Nanobody mutations against a metal-binding protein from Bacillota

The starting design is a 125-residue nanobody modelled against a metal-binding protein from Bacillota.

Target: MEYSVENFKVQAKKFGFSNASELNTNALVFMPEVRQMCNSDLCHSYNKNWMCPPAIGSLENASQKVKDYSFGMIVQTTAQMEDEFDYETIQSTETKHKHNFQKLITELKKEYPEILPMSSGTCSICNKCTYPEQPCRFPDKAFGSMESYGLWVSKVCELSSIPYYYGKNTLTFTSCYLLK

Starting design: EVQLVESGGGVVQPGRSLRLSCAASGFTFKYSSFHWVRQAPGKGLEWIGNIFSLGLTDYNPSLKSLVTISRDDSTNTLYLQMNSLRAEDTAIYYCARDSFFSGQQPSVIAYLDSWGKGTLVTVSS

Structure prediction before any mutation:
């Protein structure tokens, strides 16, 4: 079956996402400022994980990998918070989003075996990453964040005509799949 | 002691611009992320946007064309530039430090652990 934007949205909602849109890989902007944040270790994952800088490669190498893909799907999970201190909803929504993200990878691989998933955060498959002493335990399942590829999530949402922020007392996790 | 002090509020005519400042002390400013938040009379808190270390910003989409957040790490100061002000922009404006750093996600105001006392902006003719 040929996919369209409407088919992407239907499939994403079937897998538990609240919204989805097509992502045009040719329109993506790779930002040195995003990598500069990662390089300064402000997110505490720099040089600690196979799917983060420097192991994931230079910005040029990361952008070239993304440019090998012709289109993509952006997916989101939005939840309503009780108040600004509703950490339980943040955690449960993250868990739901990551779980559904993994399930849809399995389905998409049936048609797109070279899928490149980009997570909503750093790789969290292992409690402790084998980097740098040993090879990645799950090289076929590990993936980095959009930021690790030099992409700024709110800009990706803008370019994909999907909201980054859904309003007061909401939270949203955003991930994508690149396909070819 | 962590302190955030907003200034620059006051009465301003519709259509004009105003720049608010937030002076920070008591912590390492350049490693912190910050938010601007406002509360109109009788309303709940409304997130304006945030600024990460090194100057990357995100904005409430309904306000994005009207506001600019910036920072000066040499003076430990945040700024909120507001343009084309309207009566509905009347509010107390707060700066706040983000205690939850996870990059750009989730898109939420999370765990703002230190707040200023706010500065009142009144937009009236």
């Amino acid at each position: 079956m040929e996919y369209s934007v409407e088919n992407f949205k239907v499939q994403a909602k079937k897998f538990g996402f609240s919204n989805a849109s097509e992502l045009n890989t040719n329109a993506l902007v790779f930002m040195p400022e995003v990598r500069q944040m990662c390089n300064s270790d402000l997110c505490h994952s720099y040089n600690k994980n196979w799917m983060c800088p420097p192991a994931i490669g230079s910005l040029e190498n990361a952008s070239q990998k993304v440019k090998d893909y012709s289109f993509g799907m952006i997916v989101q999970t939005t939840a309503q918070m009780e108040d600004e201190f509703d950490y339980e909803t943040i955690q449960s929504t993250e868990t739901k989003h990551k779980h559904n993200f993994q399930k849809l990878i399995t389905e998409l691989k049936k048609e797109y075996p070279e899928i490149l998933p980009m997570s909503s955060g750093t790789c969290s498959i292992c409690n402790k990453c084998t980097y740098p002493e040993q090879p990645c335990r799950f090289p076929d399942k590990a993936f980095g964040s959009m930021e690790s590829y030099g992409l700024w999530v709110s800009k990706v949402c803008e370019l994909s005509s999907i909201p980054y922020y859904y309003g007061k007392n909401t939270l949203t996790f955003t991930s994508c799949y690149l396909l070819k | 002691e962590v302190q955030l002090v907003e200034s620059g509020g006051g009465v301003v005519q519709p259509g004009r611009s105003l720049r608010l400042s937030c002076a920070a002390s008591g912590f390492t400013f350049k490693y912190s992320s910050f938010h601007w938040v406002r509360q109109a009379p009788g309303k709940g808190l409304e997130w304006i946007g945030n600024i990460f270390s090194l100057g990357l910003t995100d904005y409430n989409p309904s306000l994005k064309s009207l506001v600019t957040i910036s920072r000066d790490d040499s003076t430990n100061t945040l700024y909120l530039q507001m343009n084309s002000l309207r009566a509905e922009d009347t509010a107390i404006y707060y700066c706040a430090r983000d205690s939850f750093f996870s990059g750009q996600q989730p898109s939420v105001i999370a765990y703002l652990d230190s707040w200023g006392k706010g500065t009142l902006v009144t937009v009236s003719s």

All structures here are computed, and each statement about binding is a prediction from a modelled interface, not a measurement. Numbering runs sequentially along each chain and follows no antibody scheme.

In CDR2, binder residues F52, L54 and L56 cover a target patch formed by W152 and the helix bearing E33, V34, Q36 and M37. Binder D58 hydrogen-bonds to target W152 and S154. In the framework, N60 and P61 rest on target Y165, and K64 forms a salt bridge with target E158. From CDR3, F101 meets target M37, L42 and C43, while Q104 reaches target V153 and Y164. Each candidate mutates the baseline, meaning the best binder so far.

Candidate 1. Q105I replaces a CDR3 glutamine that only grazes target T172 and F173. Compared with the starting design, it is predicted to enhance affinity, and it is kept. Isoleucine packs against F173, whose aromatic ring probably suits a nonpolar neighbour better than an amide.

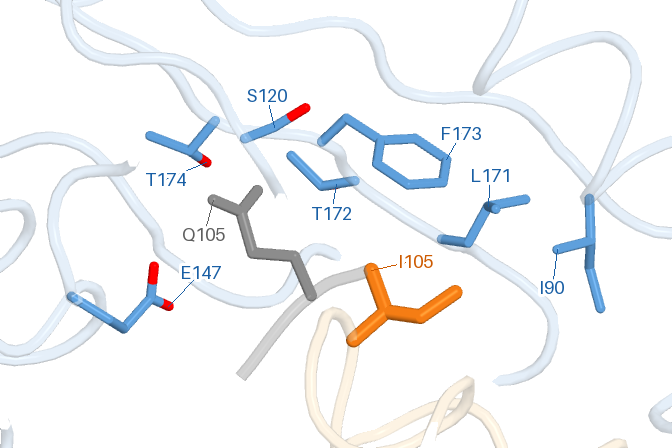
Q105I near target T172 and F173, with the old side chain gray, the new one orange and target residues blue. Throughout, dashed lines are the polar contacts of just the one model drawn; the text follows the consensus of the predictions, so the two can differ.

Candidate 2. G103M adds a side chain at a CDR3 position with no steady target contact. After this mutation, the binder shows a large predicted gain in affinity and becomes the baseline. Methionine lies against target V34, M37, E147 and W152, so its flexible, nonpolar chain likely fills space that glycine leaves empty.

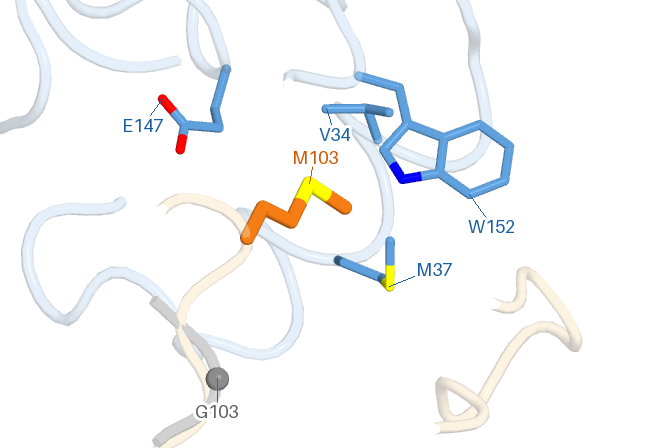
G103M among target V34, M37, E147 and W152, with the old binder laid onto the new pose.

Candidate 3. Y111V removes a CDR3 ring that rests on target helix residues Y87 and I90. Introducing it is expected to lower binding sharply, so tyrosine stays. Valine makes no lasting contact, although binder V108 picks up target M81 and L171. A short side chain branched near the backbone may fit this part of the loop poorly.

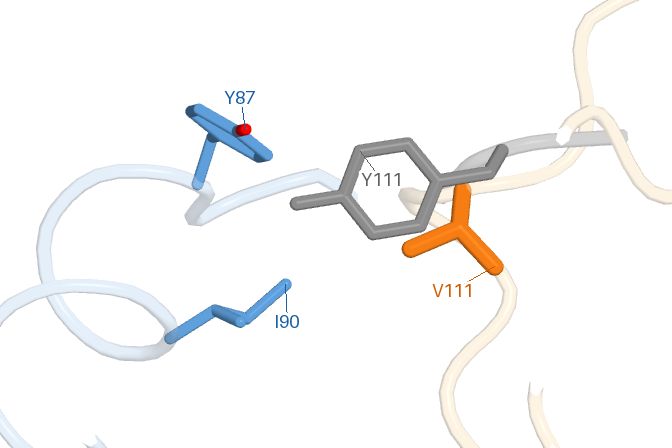
Y111V beside target Y87 and I90.

Candidate 4. S53D+D58L changes two CDR2 residues: S53 brushes target M37, and D58 hydrogen-bonds to target W152 and S154. Against the baseline, the pair greatly lowers computed affinity and is dropped. D53 remains marginal, while L58 touches W152 without either hydrogen bond, and the salt bridge from binder K64 disappears. Losing these polar links is a plausible cause, but the mutations are not tested separately.

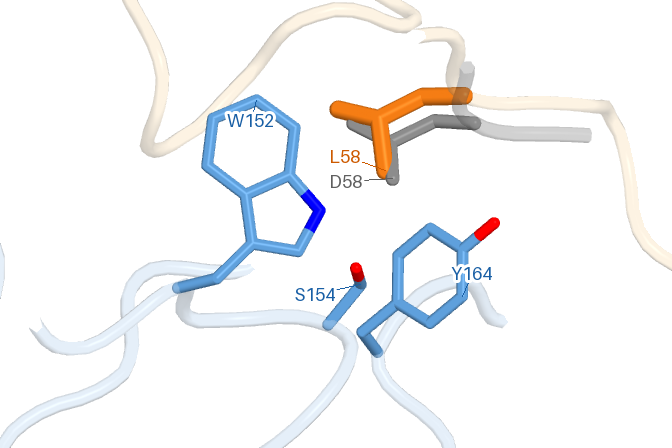
D58L beside target W152, S154 and Y164.

Candidate 5. D58K+M103I alters the same aspartate and the methionine lying on target V34, M37, E147 and W152. According to the prediction, the pair makes the binder much worse at holding the target, and the baseline stands. The model finds no reliable placement, so new contacts cannot be read. Charge reversal, the shorter branched side chain or both could be responsible.

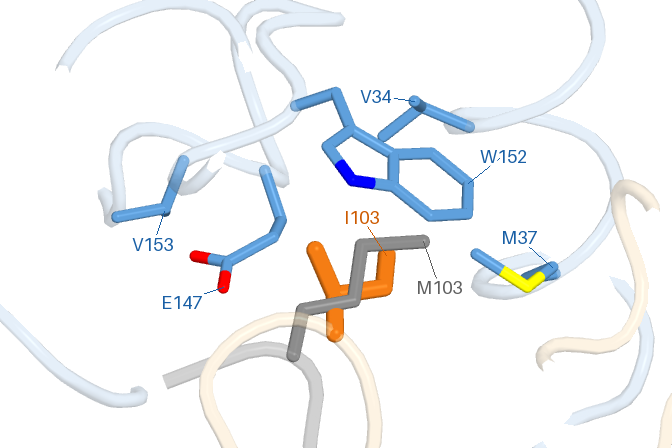
M103I with target V34, M37, E147, W152 and V153.

Candidate 6. Y111R puts arginine in place of the tyrosine on target Y87 and I90. It is predicted to roughly preserve affinity, and the baseline is unchanged. Like valine, arginine has no steady target contact, so losing the ring's packing cannot by itself explain candidate 3. Side-chain shape may matter more here.

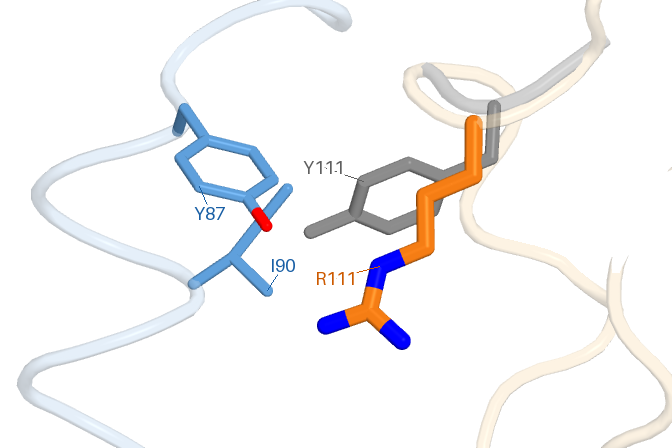
Y111R beside target Y87 and I90.

Candidate 7. A110V+Y111E changes that tyrosine and its neighbour A110, which touches target F85 and Y87 and makes a backbone hydrogen bond to Y87. After both mutations, the binder shows a modelled loss in affinity, and neither is kept. V110 adds target I90 but loses the hydrogen bond, while E111 touches only Y87. The missing bond or the new negative charge may contribute.

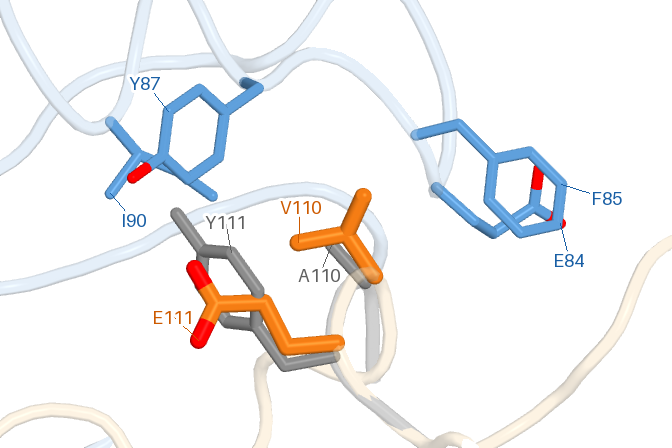
A110V+Y111E near target E84, F85, Y87 and I90.

Candidate 8. Q104M replaces a glutamine that contacts target S120, V153 and T174 and hydrogen-bonds to the T174 backbone. Introducing it is expected to lower binding, so it is set aside. Methionine touches target S120, M146 and V153, and nearby contacts rearrange. Its side chain cannot donate a hydrogen bond to the target strand, which likely accounts for some of the loss.

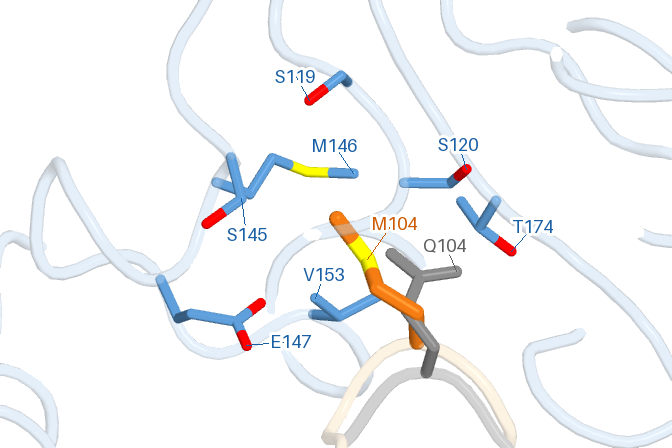
Q104M among target S120, M146, V153 and T174.

Candidate 9. A110T enlarges the alanine on target F85 and Y87. It keeps computed affinity near baseline and is not carried forward. Threonine adds target I90 and hydrogen-bonds to the backbone of target E84, but the bond to Y87 is lost, as is one from binder L45 to E84. These gains and losses may cancel.

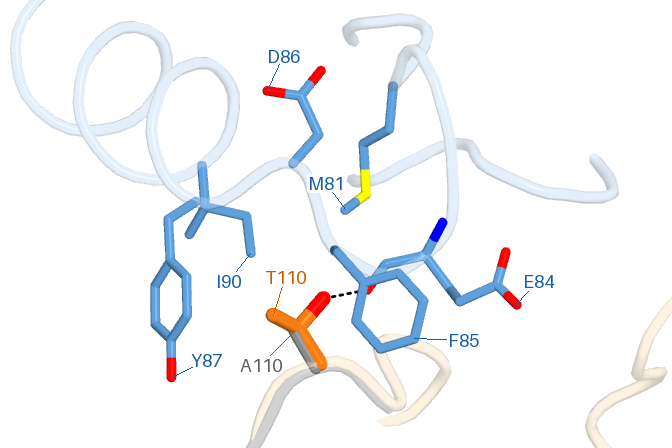
A110T near target E84, F85, Y87 and I90.

Candidate 10. F52L removes a CDR2 ring that sits against target M37. According to the prediction, the binder becomes worse at holding the target, so phenylalanine stays. Leucine touches both M37 and W152, while binder Q104 trades packing on target V153 and T174 for a hydrogen bond to E147. The local contacts do not explain the loss, though the ring may help position CDR3.

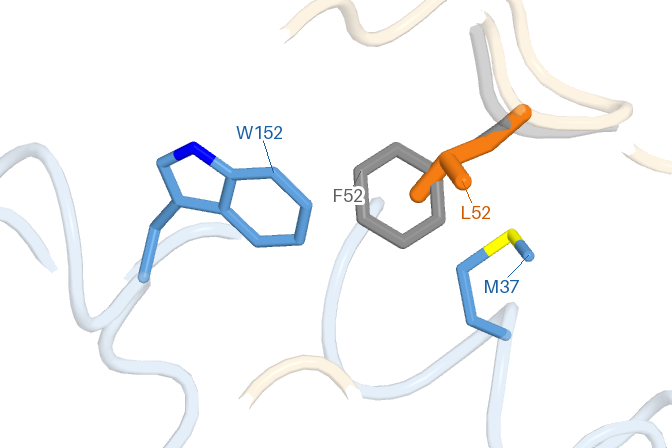
F52L beside target M37 and W152.

Candidate 11. Q104T+Y111I replaces the glutamine bonded to target T174 and the tyrosine on target Y87 and I90. Compared with the baseline, the pair is predicted to reduce affinity greatly, and it is dropped. T104 retains target S120 and V153 but loses T174, and I111 has no stable partner. Either could matter, since the first echoes the bond lost with Q104M and the second the branching of Y111V.

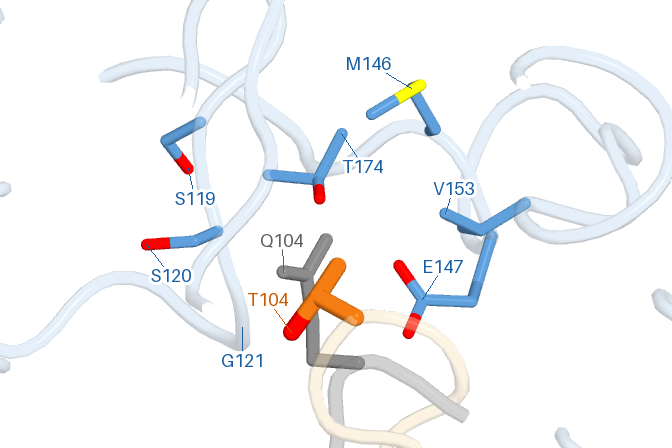
Q104T among target S120, E147, V153 and T174.

Candidate 12. F52Y+Q104S adds a hydroxyl to the ring on target M37 and shortens the glutamine on target S120, V153 and T174. After these mutations, the binder shows a predicted gain in affinity and becomes the baseline. Y52 still meets M37. S104 touches S120, hydrogen-bonds to target E147 through both side chain and backbone, and pairs backbone to backbone with T174. Binder D58 also gains a bond to target Y164. A small polar residue may let the loop settle closer, although neither mutation can be credited alone.

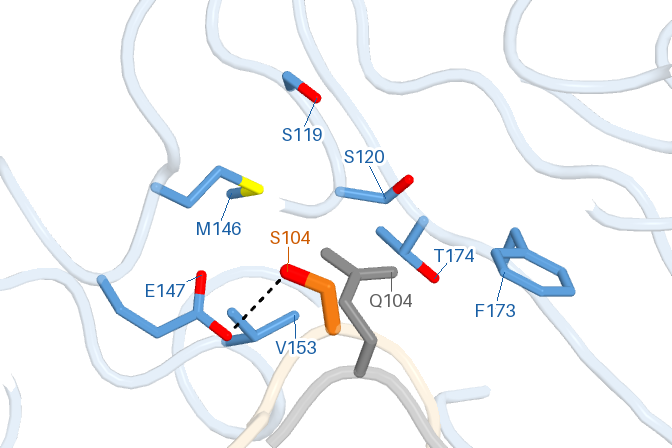
Q104S among target S120, E147, V153 and T174.

Candidate 13. Y111H exchanges a tyrosine that now only skims target I90. Introducing it is expected to leave binding about the same, and the baseline holds. Histidine also skims I90, and binder F100 gains contact with target H44. Swapping one lightly engaged ring for another probably disturbs little.

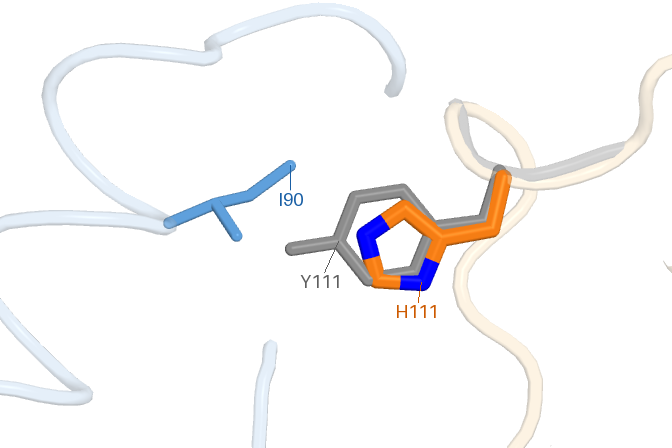
Y111H beside target I90.

Candidate 14. L56E+I109L changes the CDR2 leucine on target M31 and W152 and the CDR3 isoleucine on target E84 and F85. Relative to the baseline, the pair sharply lowers modelled affinity and is discarded. The binder shifts, E56 finds no steady partner, and L109 keeps only E84. A charge facing a nonpolar patch is a likely cost, but the lost F85 contact may matter too.

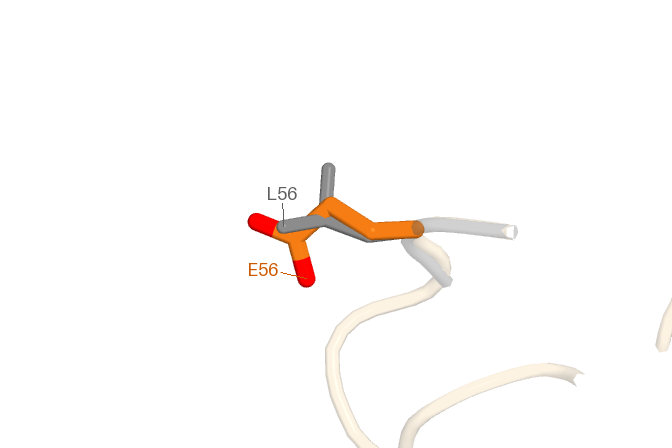
L56E with the old binder laid onto the new pose and no target residue close enough to draw.

Candidate 15. L54T replaces a CDR2 leucine lying along target E33, Q36 and M37. According to the prediction, the binder is about as good at holding the target as before, so leucine stays. Threonine keeps those partners and hydrogen-bonds to the E33 backbone, perhaps offsetting its smaller nonpolar surface.

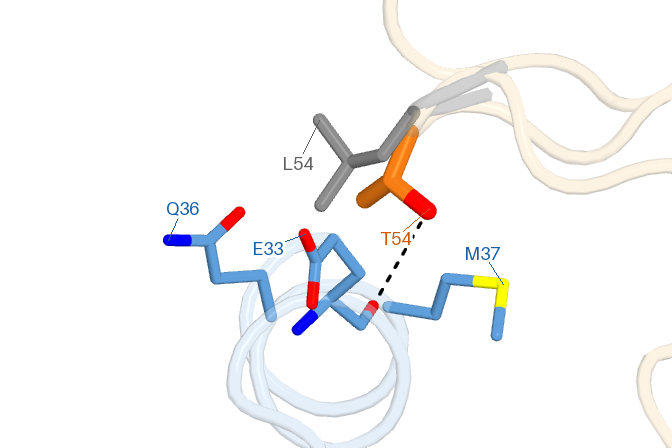
L54T beside target E33, Q36 and M37.

The best design overall is candidate 12, which carries F52Y+G103M+Q104S+Q105I. Its interface is modelled with confidence, and its predicted binding is far better than that of the starting design.

Final design: EVQLVESGGGVVQPGRSLRLSCAASGFTFKYSSFHWVRQAPGKGLEWIGNIYSLGLTDYNPSLKSLVTISRDDSTNTLYLQMNSLRAEDTAIYYCARDSFFSMSIPSVIAYLDSWGKGTLVTVSS

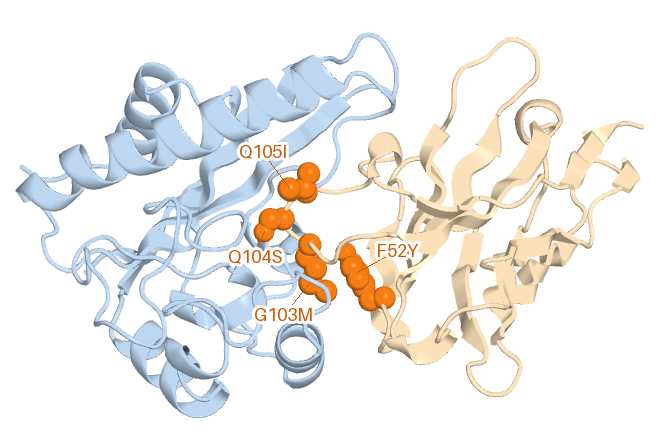
The final complex, with the target pale blue, the binder pale orange and side chains that differ from the start as orange spheres.

Against this target, the predictions favor a CDR3 that combines nonpolar packing with hydrogen bonds. That means methionine at binder position 103 against target V34 and W152, isoleucine at 105 against target F173, and serine between them bonding to target E147 and T174, as tested together with Y52. Binder F101 covers target M37 and L42, while I109 and A110 meet target F85. In CDR2, the favored pattern is an aromatic ring at 52, leucine at 56 and a hydrogen-bonding aspartate at 58.

The predictions tolerate threonine at binder positions 54 and 110, and arginine or histidine at 111. They disfavor leucine at 52, methionine at 104 and valine at 111. Replacing D58, placing a charge at 56, or using isoleucine or glutamate at 111 also looks risky, though that evidence comes only from paired mutations.